# Swapping side chains on a minibinder for a DUF4442 protein

Our target is a DUF4442 domain-containing protein from a Xanthomonadales bacterium.

Target sequence: MSQNSESPGEKILATWKKLKDKPFGKYMFSRGVGKMAPYTGSIKALFTDLRPGYCRAFLKERKANKNHLNSIHAIALVNFGEVTSGLAVLSGMPSQVRGIVTQLEMEYIKKAKGNLTAECICDIPQVTDKLNYIVTTTIKDSSAEVVAIGTFHWLLSVRET

Starting minibinder: GPNFFPYDEDMQAFFKDLGISREEFDDVMRDLQADFENDDPEDVEMEPDFDDDEEDGREIMTITLRNKKTGKTRRRRVKV

The two are predicted to dock like this:
């Protein structure tokens, strides 16, 4: 029998729209992402803007996110870029489309110190069966200088109806 | 005491999940708002966020009030 469930992206976007203008809404949304995906939530990213094909997120410099050189850990940056890209891509997908990252690359440009902002902007492609879709998240410091660029290969596929 | 932000059903459910009483929340907000009582409310923004690592196994929420015109800022940390 066909299965019909709200896509992760549609549920994510609907939740964002319900919460974004409330006093604690962005924090509640961000905490919720971490509850659904505990590893992802370990970095404690705060999502500040979300719409189809766009996500912006904020990451405070936290002891748990730092490496032994007092910079934000390279793997925390991967996590930060991946979740930002996932929200940008999936929030633009219809109910039958799901996605998973199959490959990623990170370019580390300068030491990641202080509070960071991640942005991902992408077009919303049409997915008829499967699509390998490549998107880029740019991570900047508080001086708006790029500290890292992540490239994420999303396999988008249509679920059985 | 006064509530700066009215609660709705979603907010009530959220704070129940956090394990913070309404009274505890009201006390935190009253303390934060005391330094802003003479400010234009349209100029004051509230910014909740994650902050430090867990303390005693509990997540920390930081609530910041900032006057966007003057830059005046006050923060309180809440274990959740």
């Amino acid at each position: 029998m066909s299965q019909n469930s709200e896509s992760p992206g549609e549920k994510i976007l609907a939740t964002w729209k319900k919460l974004k203008d409330k006093p604690f809404g962005k924090y509640m949304f961000s905490r919720g992402v971490g509850k659904m995906a505990p590893y992802t939530g370990s970095i404690k990213a705060l999502f500040t803007d979300l719409r189809p094909g766009y996500c912006r997120a904020f990451l405070k410099e936290r002891k748990a996110n730092k490496n032994h050189l007092n910079s934000i850990h390279a793997i925390a940056l991967v996590n930060f870029g991946e979740v930002t890209s996932g929200l940008a891509v999936l929030s633009g997908m219809p109910s039958q489309v799901r996605g998973i990252v199959t490959q990623l690359e990170m370019e580390y440009i300068k030491k990641a110190k202080g509070n960071l902002t991640a942005e991902c902007i992408c077009d919303i492609p049409q997915v008829t069966d499967k699509l390998n879709y490549i998107v880029t998240t740019t991570i900047k410091d508080s001086s708006a200088e790029v500290v890292a660029i992540g490239t994420f290969h999303w396999l988008l596929s249509v679920r059985e109806t | 005491g006064p509530n700066f932000f009215p609660y709705d059903e979603d907010m009530q459910a959220f704070f129940k999940d956090l394990g913070i009483s309404r009274e505890e929340f009201d006390d935190v907000m009253r303390d934060l708002q005391a330094d802003f009582e003479n400010d234009d409310p349209e100029d004051v923004e509230m910014e909740p966020d994650f902050d430090d690592d867990e303390e005693d196994g509990r997540e920390i929420m930081t609530i910041t009030l900032r006057n966007k015109k003057t830059g005046k800022t006050r923060r309180r940390r809440v274990k959740v």

Every structure and every effect on binding you will meet here is computed, not measured.

## Step 1

We begin with Leu18→Phe/Ile63→Ala, and predicted binding is far weaker. In the baseline, our best design so far, binder Leu18 rests against target Arg31, and binder Ile63 against target Phe24. The variant has no reliable placement on the target. The new ring may crowd its site, or alanine may leave a gap.

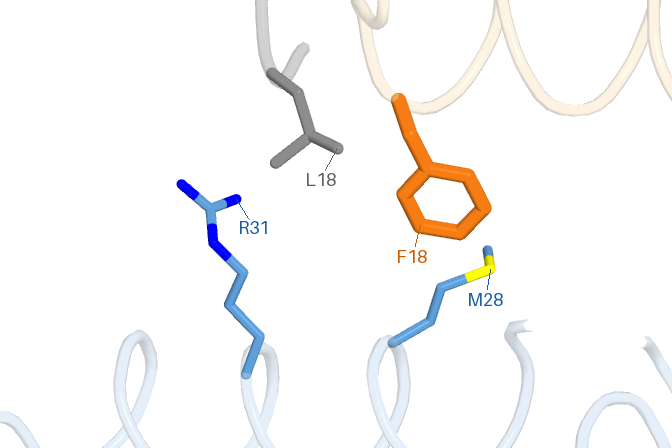
Leu18→Phe is overlaid on the baseline pose near target Met28 and Arg31, with the old side chain gray, the new one orange and target residues blue. Throughout, dashed lines are the polar contacts of just the one model drawn; the discussion ignores those that don't recur across predictions.

## Step 2

Asp53→Lys/Glu59→Lys also ranks far worse. Look at the charges. On the binder's second strand, Glu59 forms salt bridges with target Arg31 and Lys44 and hydrogen-bonds to Tyr27; binder Asp53 lies against target Lys63. The variant's pose is uncertain, but putting lysines among positive neighbors plausibly turns attraction into repulsion.

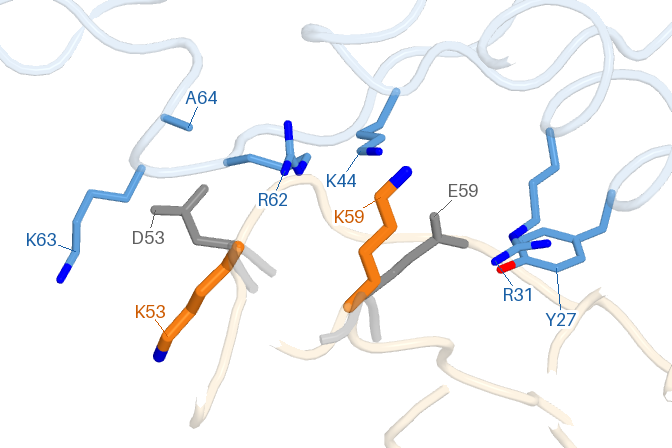
Asp53→Lys/Glu59→Lys is overlaid on the baseline pose beside target Tyr27, Arg31, Lys44, Arg62 and Lys63.

## Step 3

Asp43→Asn/Ile63→Val sounds mild, yet brings a large predicted loss. The binder no longer docks convincingly. Its Asp43 sits in a loop with no lasting target contact, so suspicion falls on valine's shorter reach toward target Phe24, though the lost charge could matter too.

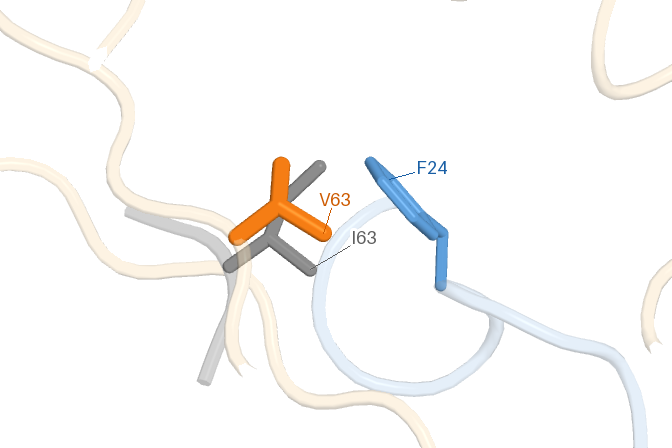
Ile63→Val is shown with target Phe24.

## Step 4

With Phe14→Tyr/Glu59→Gln, predicted affinity is much lower. Phe14, on the binder's first helix, nestles against target Tyr27 and Met28, where an added hydroxyl may be unwelcome. Glutamine keeps glutamate's length but cannot form its salt bridges. Without a dependable pose, both explanations remain guesses.

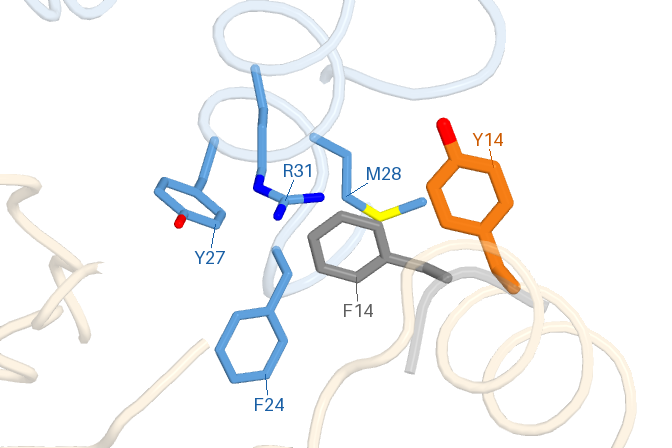
Phe14→Tyr is overlaid on the baseline pose among target Phe24, Tyr27, Met28 and Arg31.

## Step 5

Next comes Asp8→Tyr/Glu59→Asn, which is predicted to bind far worse. Binder Asp8 reaches from a loop to pair with target Lys22, so both swaps remove an acid facing positive charge. That may be why no clear binding arrangement emerges.

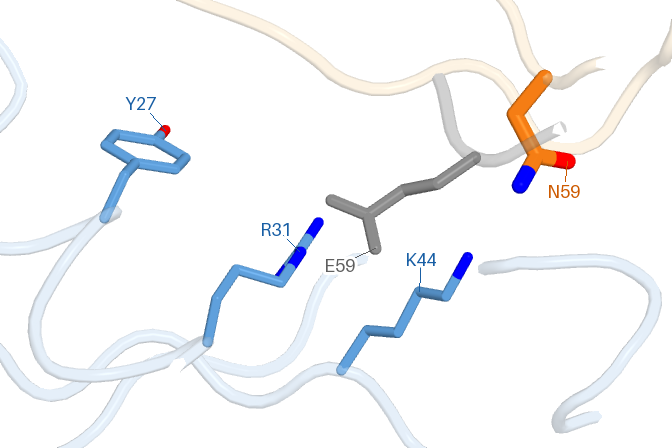
Glu59→Asn is shown with target Tyr27, Arg31 and Lys44.

## Step 6

Phe15→Trp/Phe50→His ranks far below the baseline. Binder Phe15 leans on target Phe24. Phe50, on the binder's first strand, lies against target Tyr27, Ser30, Arg31, Lys44 and Ala45, and its backbone hydrogen-bonds to Lys60. The variant's position is unresolved; tryptophan may be too bulky, or histidine too small and polar.

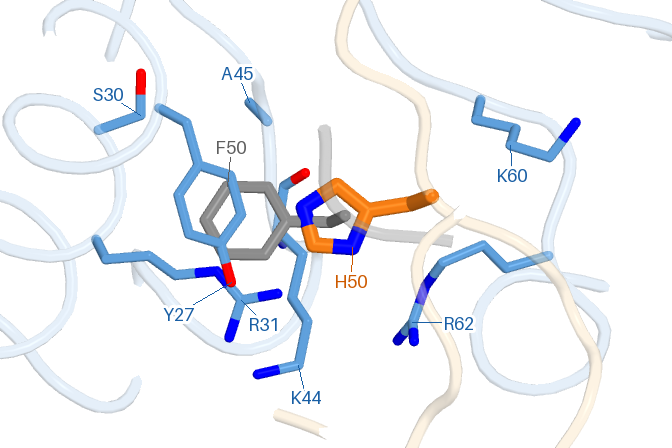
Phe50→His is shown with target Tyr27, Ser30, Arg31, Lys44, Ala45, Lys60 and Arg62.

## Step 7

For Asp10→Glu/Met61→Ala, we see a steep predicted loss. Binder Asp10 pairs with target Lys18 and Lys22, and glutamate preserves that charge with a longer reach. Alanine, though, removes most of the side chain that binder Met61 lays against target Phe24 and Tyr27. Lost packing is a reasonable suspect, but we have no trustworthy pose to check.

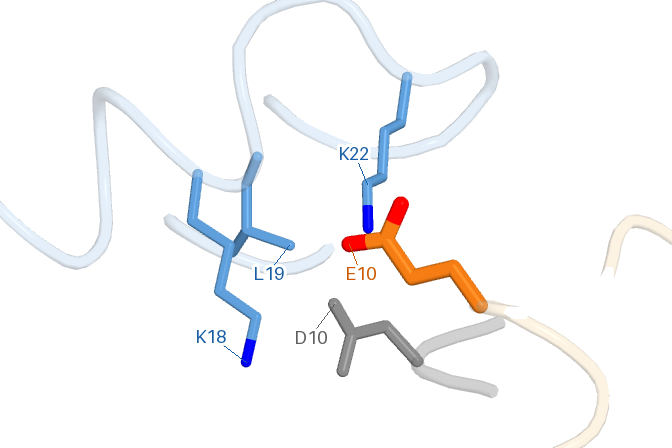
Asp10→Glu is overlaid on the baseline pose near target Lys18, Leu19 and Lys22.

## Step 8

Now try Phe15→Trp/Phe50→Lys: predicted binding is again far weaker. No convincing pose appears. Lysine would replace the binder's well-packed Phe50 ring with a positive charge near target Arg31 and Lys44. But this step shares Trp15 with step 6, so the tryptophan could explain both results.

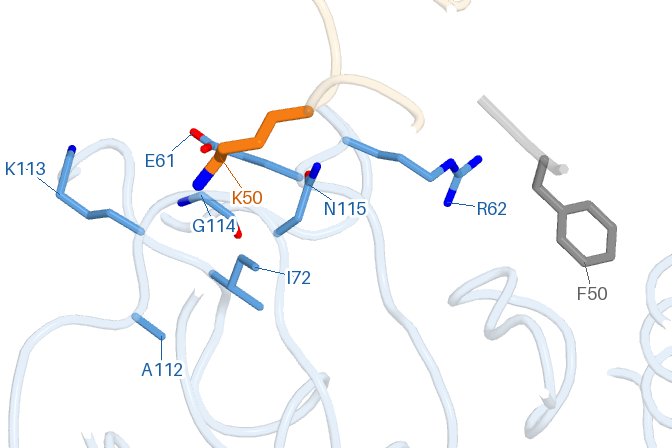
Phe50→Lys is overlaid on the baseline pose, with target Glu61, Arg62, Ile72 and Ala112 through Asn115 drawn.

## Step 9

Asp53→Asn/Glu59→Arg ranks worse, though less severely. We lose an acid beside target Lys63 and reverse the charge facing target Arg31 and Lys44. The pose is unreliable, leaving the smaller penalty unexplained. Every replacement of binder Glu59 has come with a predicted loss, suggesting its charge matters, although each had a companion swap.

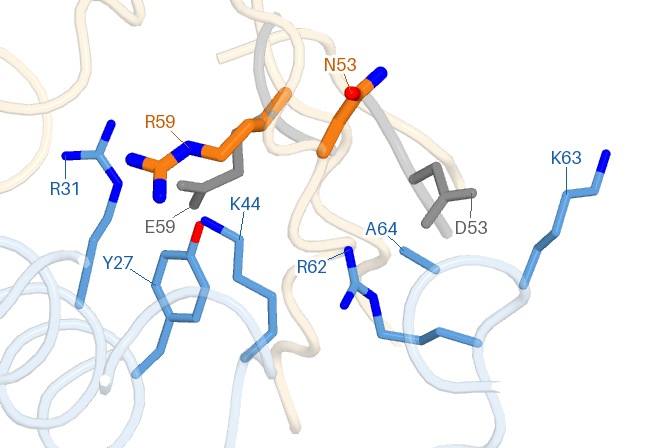
Asp53→Asn/Glu59→Arg is overlaid on the baseline pose beside target Tyr27, Arg31, Lys44, Arg62 and Lys63.

## Step 10

Asp49→Asn/Glu54→Arg gives a predicted gain and becomes the baseline. On the binder's first strand, Asp49 touched target Leu46 and Lys60; asparagine keeps only Leu46. Binder position 54, in a loop, has no steady partner before or after. Nearby, binder Asp52 now meets target Lys63 and hydrogen-bonds to its backbone. A small rearrangement may be helping, but we cannot credit either swap alone.

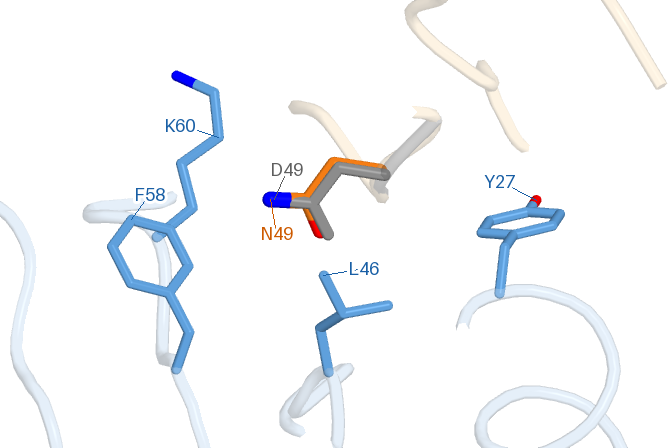
Asp49→Asn is shown with target Tyr27, Leu46, Phe58 and Lys60.

## Step 11

With Met46→Val/Arg54→Glu, predicted affinity is much higher, and we carry both swaps forward. Binder Met46 lay against target Pro23 and Phe24, whereas valine only grazes Pro23. Position 54 regains its original glutamate, still without a stable contact.

The interface shifts around them. Binder Phe5 reaches target Phe24, and binder Asp10 reaches target Leu19. Binder Asn49 trades target Leu46 for a hydrogen bond to Lys60. Meanwhile, binder Leu18 leaves target Arg31, and binder Phe25 leaves target Phe24. Perhaps the compact, strand-friendly valine lets its neighbors settle; perhaps the restored acid suits this positive surface.

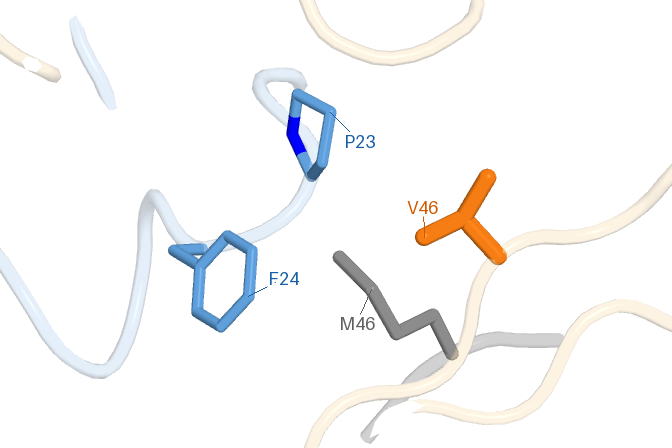
Met46→Val is shown with target Pro23 and Phe24.

## Step 12

Asp8→Asn/Asn49→His is predicted to bind worse, so the baseline stays. Binder Asn8 only brushes target Lys22, where aspartate made a salt bridge. Binder His49 gives up the hydrogen bond to target Lys60 and scarcely reaches Tyr27. Elsewhere, binder Asp10 moves from target Leu19 to Met28, and target Arg31 exchanges binder Phe50 for Phe14. That reshuffling apparently cannot offset the lost polar interactions.

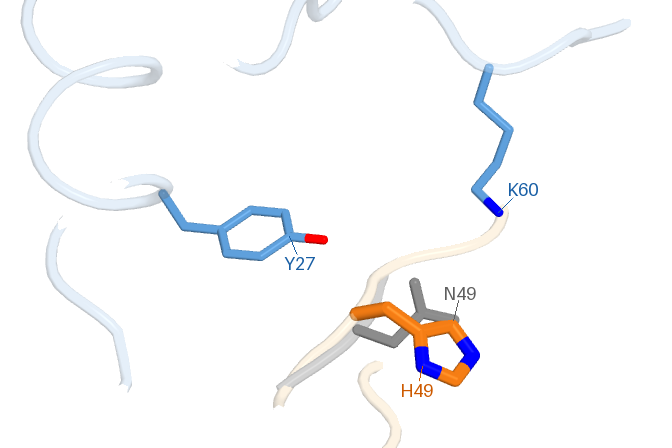
Asn49→His is shown with target Tyr27 and Lys60.

## Step 13

A large predicted loss follows Asp8→Gly/Met61→Phe. Glycine removes the acid paired with target Lys22 and may loosen the binder's loop. At binder position 61, a rigid ring may fit against target Phe24 less easily than flexible methionine. Again, the variant's placement is too uncertain to tell.

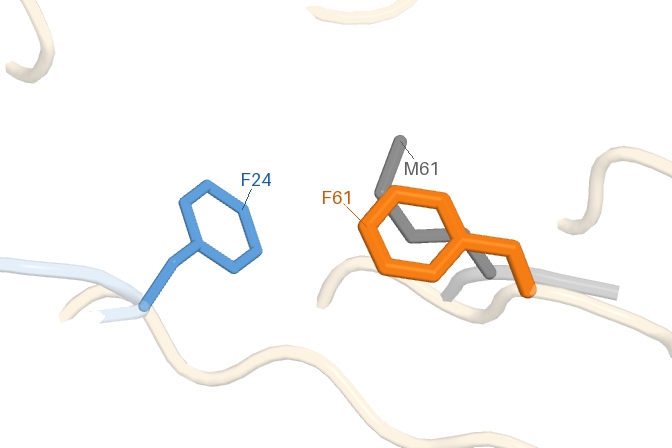
Met61→Phe is shown with target Phe24.

## Step 14

What about Phe14→Met/Phe15→Leu? It ranks far worse. Binder Met14 keeps the ring's target partners, Phe24, Tyr27 and Met28, but binder Leu15 no longer holds contact with target Phe24. Being hydrophobic seems insufficient here: the reach or flat faces of the rings probably matter, at either position or both.

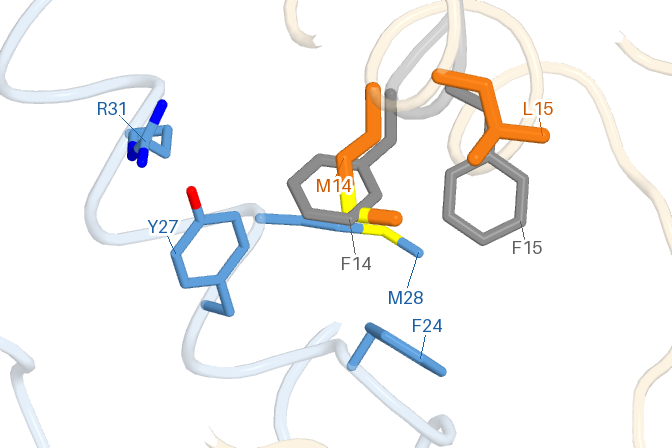
Phe14→Met/Phe15→Leu is shown with target Phe24, Tyr27, Met28 and Arg31.

## Step 15

With Asn49→Asp/Asp51→Gln, predicted binding is stronger, and we keep both swaps. Watch target Lys60. In the baseline, it hydrogen-bonds to binder Asn49 and forms a salt bridge with binder Asp51. Now the salt bridge belongs to Asp49, and Gln51 makes only glancing contact. Binder Asp10 also picks up target Met28.

The lysine may be better served from position 49. Yet step 10 removed this very aspartate and also ranked better, so its value may depend on its neighbors.

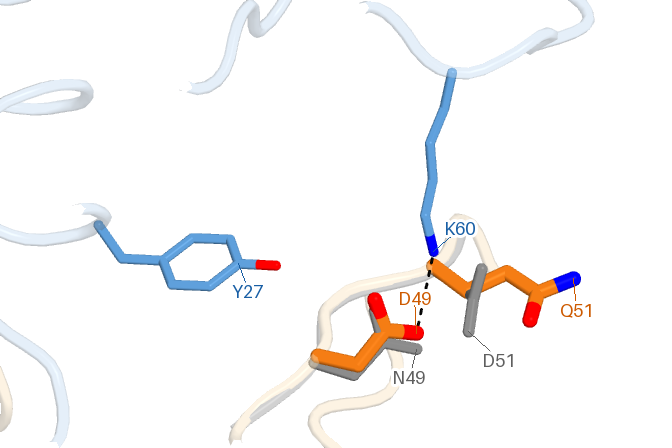
Asn49→Asp/Asp51→Gln is shown with target Tyr27 and Lys60.

## What this target wants

Step 15 gives us the best design overall. It ranks far better than the start and has a confidently predicted interface. Since positions 49 and 54 returned to their original residues, the net change is just Met46→Val/Asp51→Gln.

Final minibinder: GPNFFPYDEDMQAFFKDLGISREEFDDVMRDLQADFENDDPEDVEVEPDFQDDEEDGREIMTITLRNKKTGKTRRRRVKV

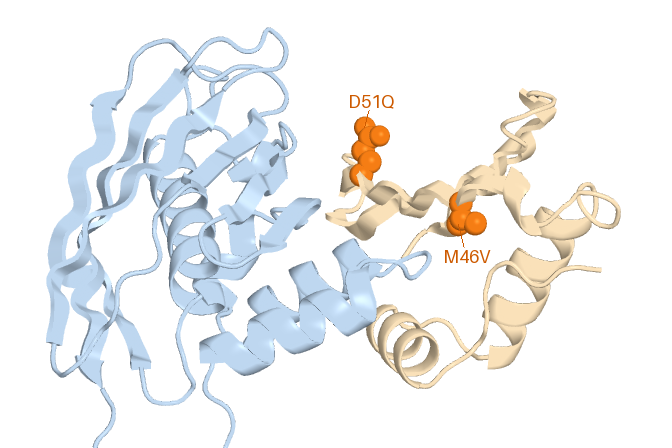
The final complex is shown with the target pale blue, the binder pale orange and side chains that differ from the start as orange spheres.

The predictions favor a close hydrophobic fit around target Pro23, Phe24, Tyr27 and Met28. The binder supplies rings at Phe5, Phe14, Phe15 and Phe50, supported by Met11, Met29, Pro48, Met61 and Ile63. Phe50 also anchors its strand through a backbone hydrogen bond to target Lys60.

Around that core, they favor acids facing the target's positive side chains. Naming the binder first, Asp8 meets Lys22, Asp10 meets Lys18 and Lys22, Asp17 meets Lys35, Asp49 meets Lys60, Asp52 meets Arg62, and Glu59 meets Arg31 and Lys44. The best-ranked combination also has a compact valine at binder position 46 and a neutral glutamine at 51.

The predictions argue against removing the binder's charge at 8 or 59, replacing its rings at 14, 15 or 50, shrinking Ile63, or changing the bulk of Met61. Every swap came in a pair, and several of these positions were never varied, so take these as predicted tendencies rather than rules for single residues.